# Substitutions in a minibinder against a UpxY antiterminator

A tryptophan on a β-strand marks one end of this binding site. From there the surface runs over loops to a helix that mixes leucine, isoleucine and phenylalanine with charged side chains. The target is a UpxY family transcription antiterminator from Bacteroidota, possibly a single domain of the protein, and the binder is a helical miniprotein of 67 residues.

Target sequence: MKPETNKNWYAFYTKSRHEKKVKDLLERRGYEVFLPMQKVMRQWSDRKKKVEVPLFNSYIFVNTYEHQIPEVLQIPGISWSIRHNDKPAMLHPKEYDLINRFLATGLTIEVMGADHIDAGDKVKVMDGPLKGAFGQVTKANPNKFMVSLDLLGNVMRVELDPALLKKI

Starting binder: DEQELEELLKEFEQMLKEARKKGGKKARKQFNIFIFLYFMRRAFEIAGEKDDKKFVKFFAKMLKLLQ

The predicted pose of the binder on its target:
Amino acid sequence: MKPETNKNWYAFYTKSRHEKKVKDLLERRGYEVFLPMQKVMRQWSDRKKKVEVPLFNSYIFVNTYEHQIPEVLQIPGISWSIRHNDKPAMLHPKEYDLINRFLATGLTIEVMGADHIDAGDKVKVMDGPLKGAFGQVTKANPNKFMVSLDLLGNVMRVELDPALLKKI
Amino acid sequence: DEQELEELLKEFEQMLKEARKKGGKKARKQFNIFIFLYFMRRAFEIAGEKDDKKFVKFFAKMLKLLQ
């Protein structure tokens, strides 16, 4: 078995909204970090705001040796190393170039609502047995949101997959 | 070819829908990034190096669907 002798852009999953904190901590440890950011025009009801957000929510890339991955995993806010077929996943040089080519355009995309859905946000259920219902998020866990729905004047609290929700 | 890119985008969207139906949080998150990177490379192969506008437009569409 040959250890990898080159640095590669290994992919890691971070705790939600901790991407910048993780980047800062890794850089303080001397790691080379790639956290691609984009500017998006976020439209909320009757106002519009330009914000800078990660291209890939909860993902960060670290240019390091494979043997250093366990040390990277000790950084607060890193959840796990992304793996493919039991090997650490990496951003290949072509992929790194293509991402940077996109970023160099300066393109600002426009999205309806915020990129994130948080506690307090108003949402619409987009699929499932409660499709079409409107409500408000009361607790936002990574996999399950507690949502207060207004169904014909009654308030119901339900647990919904965030993928079923659209911020309004 | 723009038609090829449109078909590719539909494939990407379908694979994201399938990923949302399967697995736990970790498997789904890992699958989403792999799907994105795979389709990004395919889009570049279709659009070629000489037409950055088509590639950039496709990239932006994938980002919207991933969000």
């Amino acid at each position: 078995m040959k250890p990898e002798t080159n640095k590669n852009w290994y992919a890691f999953y971070t705790k939600s909204r901790h991407e910048k904190k993780v980047k800062d901590l890794l850089e303080r440890r001397g790691y080379e970090v790639f956290l691609p950011m984009q500017k998006v025009m976020r439209q909320w009801s009757d106002r519009k705001k330009k914000v800078e957000v990660p291209l890939f929510n909860s993902y960060i890339f670290v240019n390091t040796y494979e043997h250093q991955i366990p040390e990277v995993l000790q950084i607060p806010g890193i959840s796990w190393s992304i793996r493919h077929n039991d090997k650490p996943a990496m951003l290949h040089p072509k992929e790194y170039d293509l991402i940077n080519r996109f970023l160099a355009t300066g393109l600002t995309i426009e999205v309806m609502g915020a990129d994130h859905i948080d506690a307090g946000d108003k949402v619409k259920v987009m699929d499932g047995p409660l499709k079409g219902a409107f409500g408000q998020v009361t607790k936002a866990n990574p996999n399950k949101f507690m949502v207060s729905l207004d169904l014909l004047g009654n308030v119901m609290r339900v647990e919904l997959d965030p993928a079923l929700l659209k911020k309004i | 070819d723009e038609q090829e890119l449109e078909e590719l985008l539909k494939e990407f969207e379908q694979m994201l829908k399938e990923a949302r139906k399967k697995g736990g949080k970790k498997a789904r998150k890992q699958f989403n990034i792999f799907i994105f990177l795979y389709f990004m490379r395919r889009a570049f192969e279709i659009a070629g190096e000489k037409d950055d506008k088509k590639f950039v437009k496709f990239f932006a569409k994938m980002l919207k669907l991933l969000q």

Nothing here was measured: the structures were computed, and each outcome came from comparing predicted complexes.

In the starting model, the binder's second helix ran from the target's Trp80, past Tyr13, Tyr59 and Phe56, to the target helix carrying Glu95, Leu98 and Ile99. The binder's third helix lay alongside, against the target's Leu55, Arg101 and Phe102. Each trial was compared with the baseline, meaning the best design up to that point.

## Trial 1: Gln30→Leu

The predicted effect of Gln30→Leu on binding was strongly unfavorable. In the binder's second helix, Gln30 had packed against the target's Ile82 and hydrogen-bonded to the backbone of its Arg83. With leucine, the binder could not be placed reliably on the target. Leucine has no polar group to offer a backbone, so the lost hydrogen bond was a likely cause. The starting design remained the baseline.

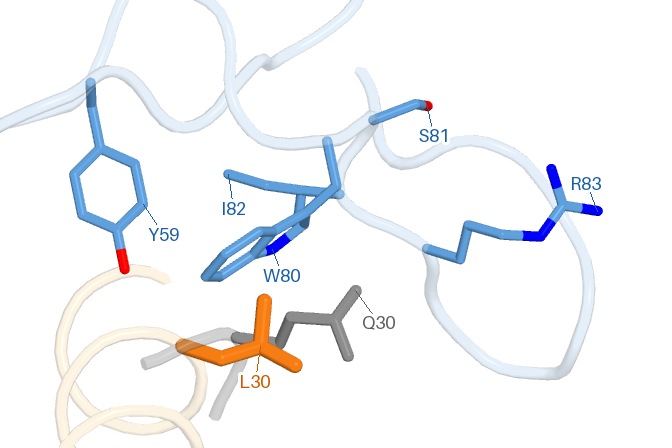
Gln30→Leu near the target's Trp80, Ile82 and Arg83, with the old side chain gray, the new one orange and target residues blue. The close-ups each come from a single predicted structure, whose polar contacts are dashed; the text goes by what most predictions agree on, which may be fewer bonds.

## Trial 2: Lys26→Arg and Leu66→Met

Together, Lys26→Arg and Leu66→Met were computed to favor binding. Arg26, in the binder's second helix, lay against the target's Trp80 as lysine had. In the third helix, Leu66 had touched the target's Phe56, whereas Met66 found no lasting partner. Arginine's flat, charged tip often stacks well on tryptophan, but neither substitution was tested alone, so neither could take the credit. Both entered the baseline.

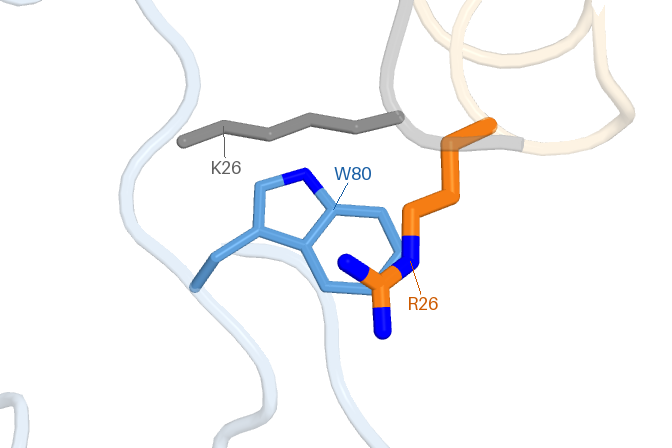
Lys26→Arg beside the target's Trp80.

## Trial 3: Arg20→Glu and Met40→Phe

I'd call Arg20→Glu with Met40→Phe a heavy loser in predicted binding. Arg20, in the binder's first helix, had made no stable contact with the target, while Met40, in the second, had nestled among the target's Glu95, Leu98 and Ile99. The variant gave no dependable complex. A rigid ring may have fitted poorly where flexible methionine had been, although the charge reversal at position 20 could also have contributed. Both were discarded.

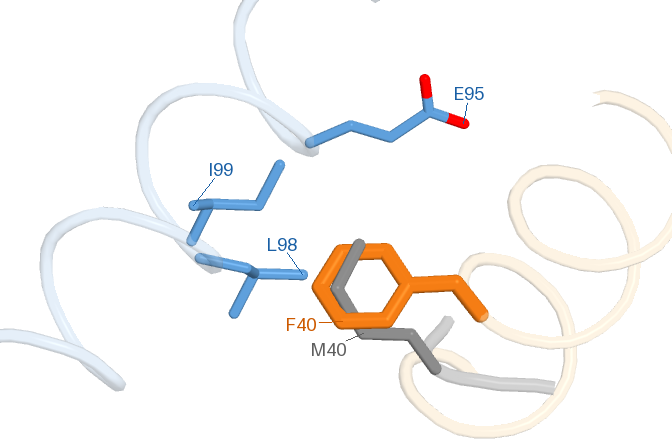
Met40→Phe among the target's Glu95, Leu98 and Ile99.

## Trial 4: Phe34→Tyr

The Phe34→Tyr variant was predicted to associate with the target less readily than the baseline. Phe34, in the binder's second helix, had rested on the target's Ile82, His84 and Ala89, and tyrosine kept only His84. Its added hydroxyl may have been awkward to accommodate beside the two nonpolar residues. Phenylalanine stayed.

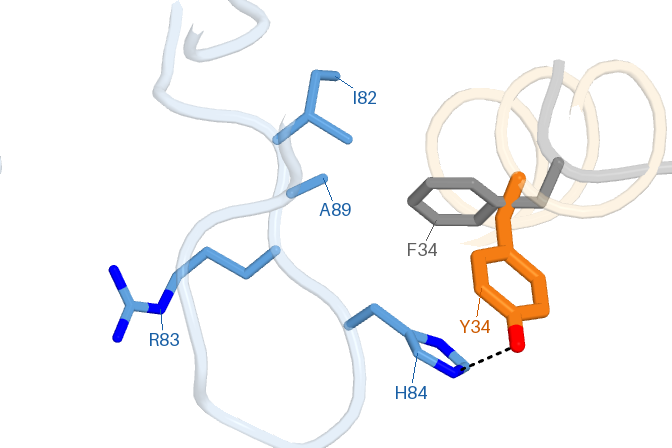
Phe34→Tyr near the target's Ile82, His84 and Ala89.

## Trial 5: Lys29→Ala

The modelled effect of Lys29→Ala on binding was favorable. Alanine, in the binder's second helix, preserved both the packing against the target's Tyr13 and the hydrogen bond from the binder's backbone to the target's Tyr59. Nearby, the binder's Gln30 gained packing on the target's Arg83, while its Phe34 let go of Ile82 and Ala89.

Lysine's length therefore seemed unnecessary, and alanine, which favors helices and has no flexible chain to immobilize, may have seated more easily. Because Phe34 shed the same contacts that tyrosine had lost in trial 4, their loss alone probably did not explain that earlier result. Ala29 joined the baseline.

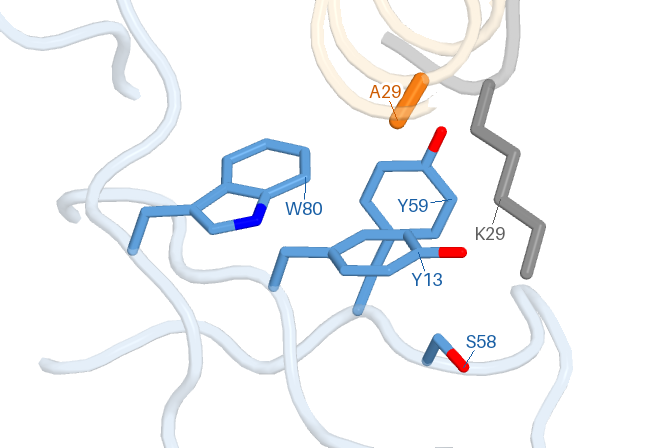
Lys29→Ala beside the target's Tyr13, Tyr59 and Trp80.

## Trial 6: Phe44→Ile

Against this target, Phe44→Ile came out as strongly unfavorable in the prediction. Phe44, in the binder's second helix, had spanned the target's Lys94, Leu98 and Arg101, but isoleucine reached only Leu98. The binder's Phe55 also lost the target's Arg101, and its terminal Gln67 lost Val111.

The binder's Glu49 gained a salt bridge to Lys94 and a backbone hydrogen bond to Arg101, without making up the deficit. A broad ring can cover the long hydrocarbon stems of lysine and arginine, which was probably beyond the shorter, branched isoleucine. The substitution was dropped.

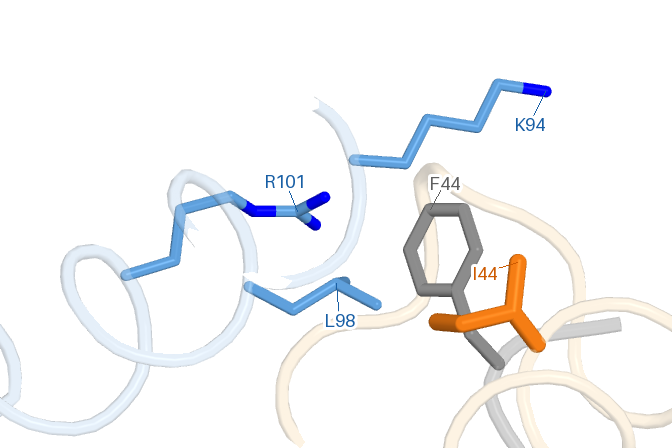
Phe44→Ile facing the target's Lys94, Leu98 and Arg101.

## Trial 7: Phe55→Asp

I'd count Phe55→Asp a major loss for predicted binding. Phe55, in the binder's third helix, had covered the target's Leu98 and Arg101, and aspartate held on to neither. The binder's Arg41 also lost its packing on the target's Glu95, and Gln67 lost Val111. An acid near arginine might suggest a salt bridge, but none appeared, and removing the ring probably left Leu98 poorly covered. The baseline was unchanged.

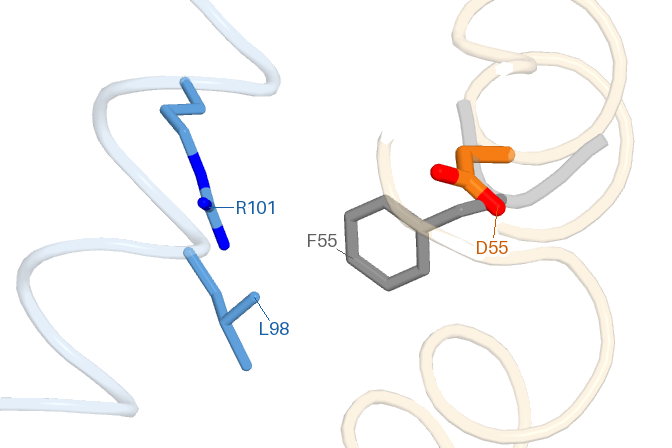
Phe55→Asp opposite the target's Leu98 and Arg101.

## Trial 8: Phe55→Leu

With Phe55→Leu, the binder was expected to associate far less readily than the baseline. Leucine only grazed the target's Leu98 and missed Arg101, and a new salt bridge from the binder's Glu49 to the target's Lys94 did not compensate. Since leucine is also hydrophobic, the position seemed to need phenylalanine's reach and flat face as well. Phe55 was retained.

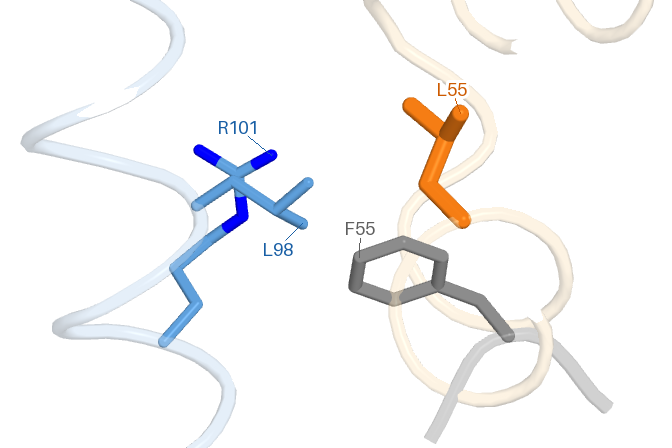
Phe55→Leu opposite the target's Leu98 and Arg101.

## Trial 9: Leu37→Ile

The computed effect of Leu37→Ile on binding was essentially nil. Both isomers, in the binder's second helix, packed against the target's Leu91 and Glu95, although the binder's distant Gln67 lost the target's Val111. This spot appeared indifferent to where the side chain branched. Leucine stayed in the baseline.

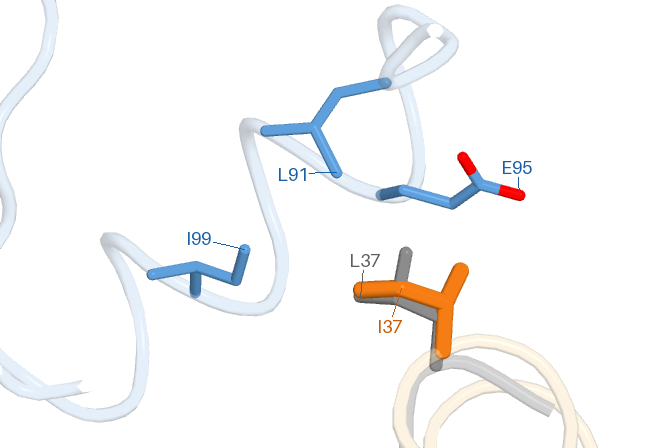
Leu37→Ile near the target's Leu91, Glu95 and Ile99.

## Trial 10: Met40→Tyr

For Met40→Tyr, the prediction against the target was strongly unfavorable. The binder's methionine had fitted against the target's Glu95, Leu98 and Ile99, whereas tyrosine left no trustworthy bound arrangement to inspect. This substitution was made alone, which strengthened the suspicion from trial 3 that an aromatic ring was too bulky or rigid here. It was rejected.

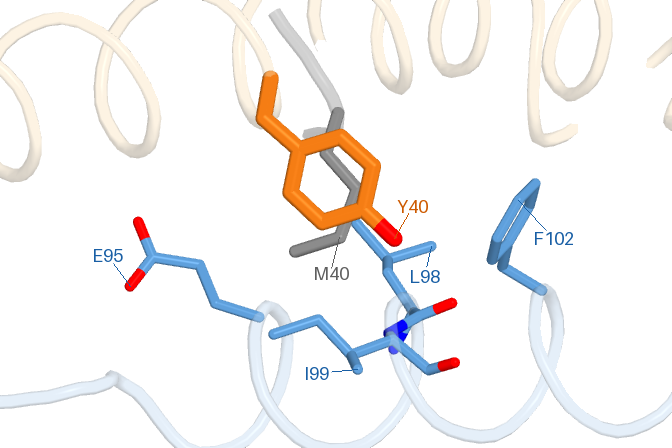
Met40→Tyr among the target's Glu95, Leu98, Ile99 and Phe102.

## Trial 11: Leu37→Met

I'd call Leu37→Met neutral for predicted binding. The binder's Met37 kept the target's Leu91 and Glu95 and stretched to Phe56 and Ile99. The binder's Leu63 also picked up the target's Phe56, while Gln67 lost Val111. Touching more residues brought no clear benefit, perhaps because methionine paid for its reach by losing flexibility on binding. Leu37 was kept.

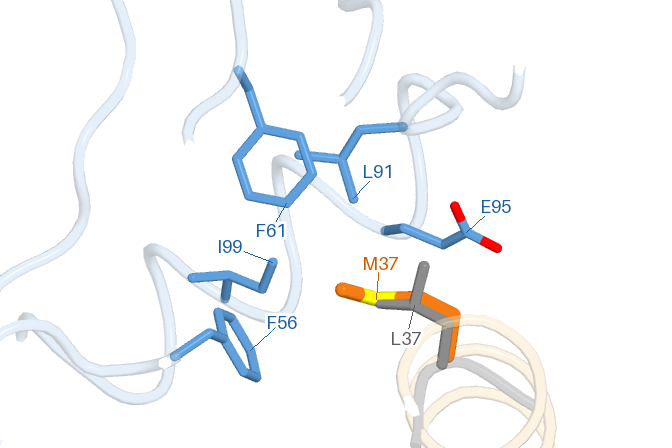
Leu37→Met among the target's Phe56, Leu91, Glu95 and Ile99.

## Trial 12: Lys64→Arg and Gln67→Met

The variant with Lys64→Arg and Gln67→Met was predicted to associate about as readily as the baseline. Lys64, in the binder's third helix, had only brushed the target's Ile109 and Glu110, while arginine settled against Ile109. At the binder's tail, methionine lay on the target's Val111 as glutamine had. This edge of the interface seemed permissive, though opposing effects could have cancelled. Neither substitution was carried forward.

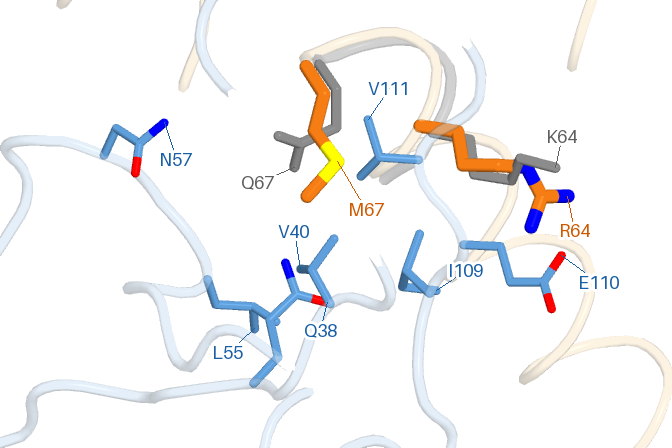
Lys64→Arg and Gln67→Met near the target's Ile109, Glu110 and Val111.

## Trial 13: Phe59→Trp

The predicted effect of Phe59→Trp on binding was severely unfavorable. Phe59, in the binder's third helix, had sat among the target's Leu55, Ile99 and Phe102. Tryptophan kept the latter two but exchanged Leu55 for Leu98. The binder's Phe44 and Phe55 both lost the target's Arg101, and Gln67 lost Val111. The larger ring may have crowded a space that phenylalanine already filled, displacing its neighbors. Phe59 remained.

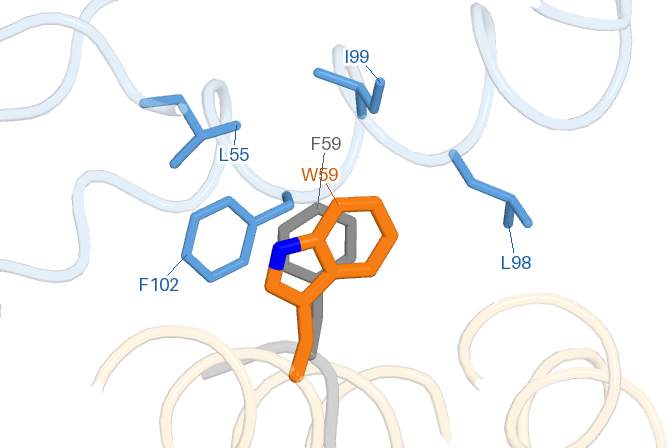
Phe59→Trp among the target's Leu55, Leu98, Ile99 and Phe102.

## Trial 14: Met40→Lys

Met40→Lys against the target was likewise computed to be strongly unfavorable. The binder could no longer be positioned with confidence, despite the chance of pairing lysine with the target's Glu95. Lysine is unbranched and flexible like methionine, but it would bring a charge toward the target's Leu98 and Ile99. Taken with the aromatic variants, this suggested a need for a side chain both slender and nonpolar. Met40 stayed.

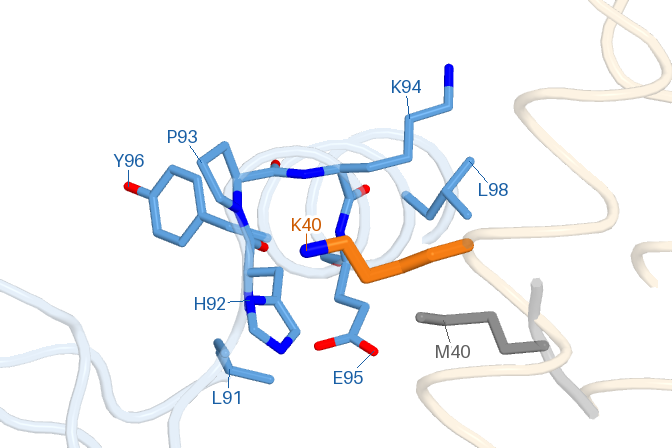
Met40→Lys, laid onto the earlier design's pose, near the target's Lys94, Glu95 and Leu98.

## Trial 15: Gln30→Asp

I'd call Gln30→Asp a winner in predicted binding. The binder's aspartate gave up glutamine's packing on the target's Arg83, but kept the hydrogen bond to that residue's backbone and the contact with Ile82. It also added a hydrogen bond to the target's Trp80. Elsewhere, the binder's Arg26 gained a hydrogen bond to the backbone of the target's Ser81, and its Leu63 reached the target's Phe56.

A carboxylate can accept hydrogen bonds from both a backbone NH and tryptophan's ring NH. That would explain why aspartate suited a position where the similarly shaped but nonpolar leucine had not. Asp30 entered the baseline.

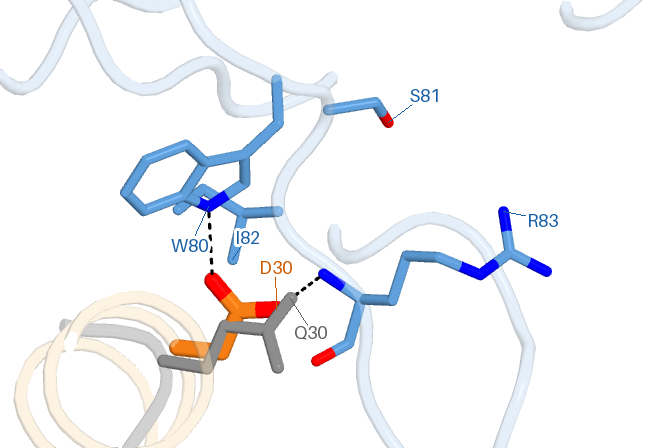
Gln30→Asp beside the target's Trp80, Ile82 and Arg83.

## Trial 16: Phe55→Pro

The Phe55→Pro variant was modelled as associating far less readily than the baseline. Proline made no lasting contact where the binder's phenylalanine had covered the target's Leu98 and Arg101. It may also have distorted the third helix, but the simplest reading, shared with aspartate and leucine, was the missing aromatic ring. The baseline stood.

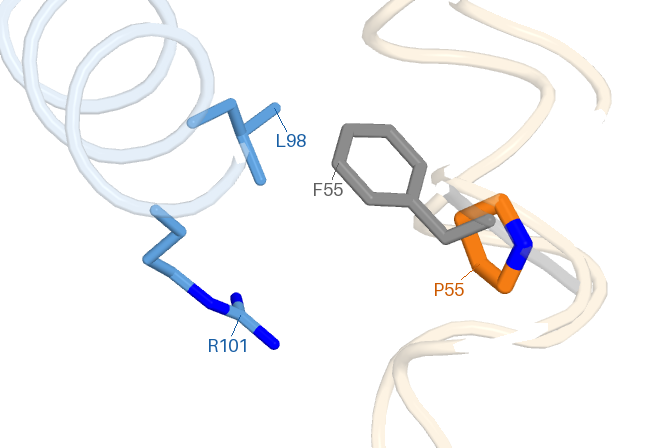
Phe55→Pro opposite the target's Leu98 and Arg101.

## Trial 17: Leu37→Ile

Tried on the baseline that now carried Asp30, Leu37→Ile again had no appreciable predicted effect on binding. The binder's isoleucine met the target's Leu91 and Glu95 just as leucine did, consistent with a position that accepted several medium-sized nonpolar side chains. Leucine was retained.

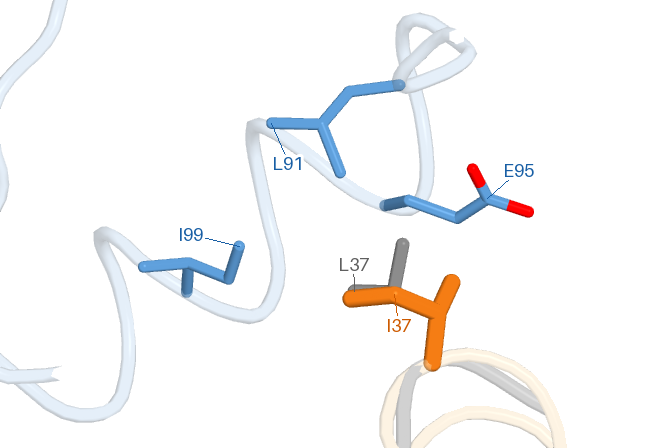
Leu37→Ile, in the Asp30 design, near the target's Leu91, Glu95 and Ile99.

## The resulting design

The best design was the one from trial 15, carrying Lys26→Arg, Lys29→Ala, Gln30→Asp and Leu66→Met. It was predicted to bind far better than the starting design, and its interface was modelled with confidence.

Final binder: DEQELEELLKEFEQMLKEARKKGGKRARADFNIFIFLYFMRRAFEIAGEKDDKKFVKFFAKMLKLMQ

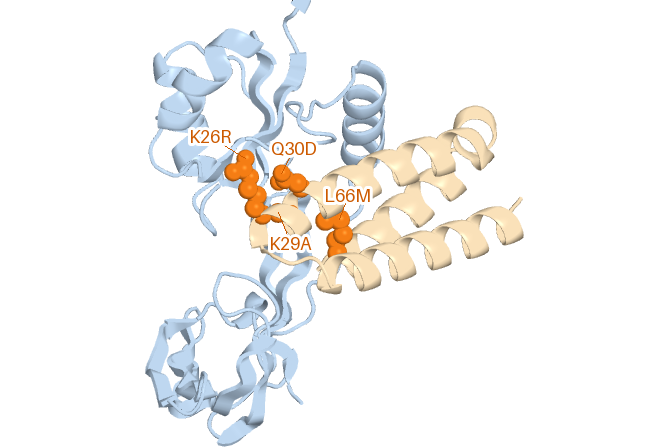
The final complex, with the target pale blue, the binder pale orange and side chains that differ from the start as orange spheres.

## What the predictions favor for this target

Along the target's helix, the predictions favored a closely fitted nonpolar core. The binder needed slender, uncharged methionine at position 40, against the target's Leu98 and Ile99. It needed phenylalanine at 44 and 55, over the target's Leu98 and Arg101, and at 59, against the target's Leu55, Ile99 and Phe102. The things to avoid were rings or lysine at 40, smaller side chains at 44 and 55, and tryptophan at 59. New salt bridges did not make up for lost packing.

Around the target's Trp80, the predictions favored a hydrogen-bond acceptor at binder position 30, with aspartate the best tried and leucine one to avoid. Alanine was preferred to lysine at 29, and phenylalanine to tyrosine at 34. Arg26 lay on the tryptophan, though its benefit was never separated from that of Met66.

There was more freedom at binder position 37, where leucine, isoleucine and methionine were predicted to serve about equally, and apparently at 64 and 67. The binder's Ile33 and Phe36 on the target's Phe56, and the salt bridge from its Asp52 to the target's Arg101, were present in both the first and final models but were never varied, so their importance remained untested.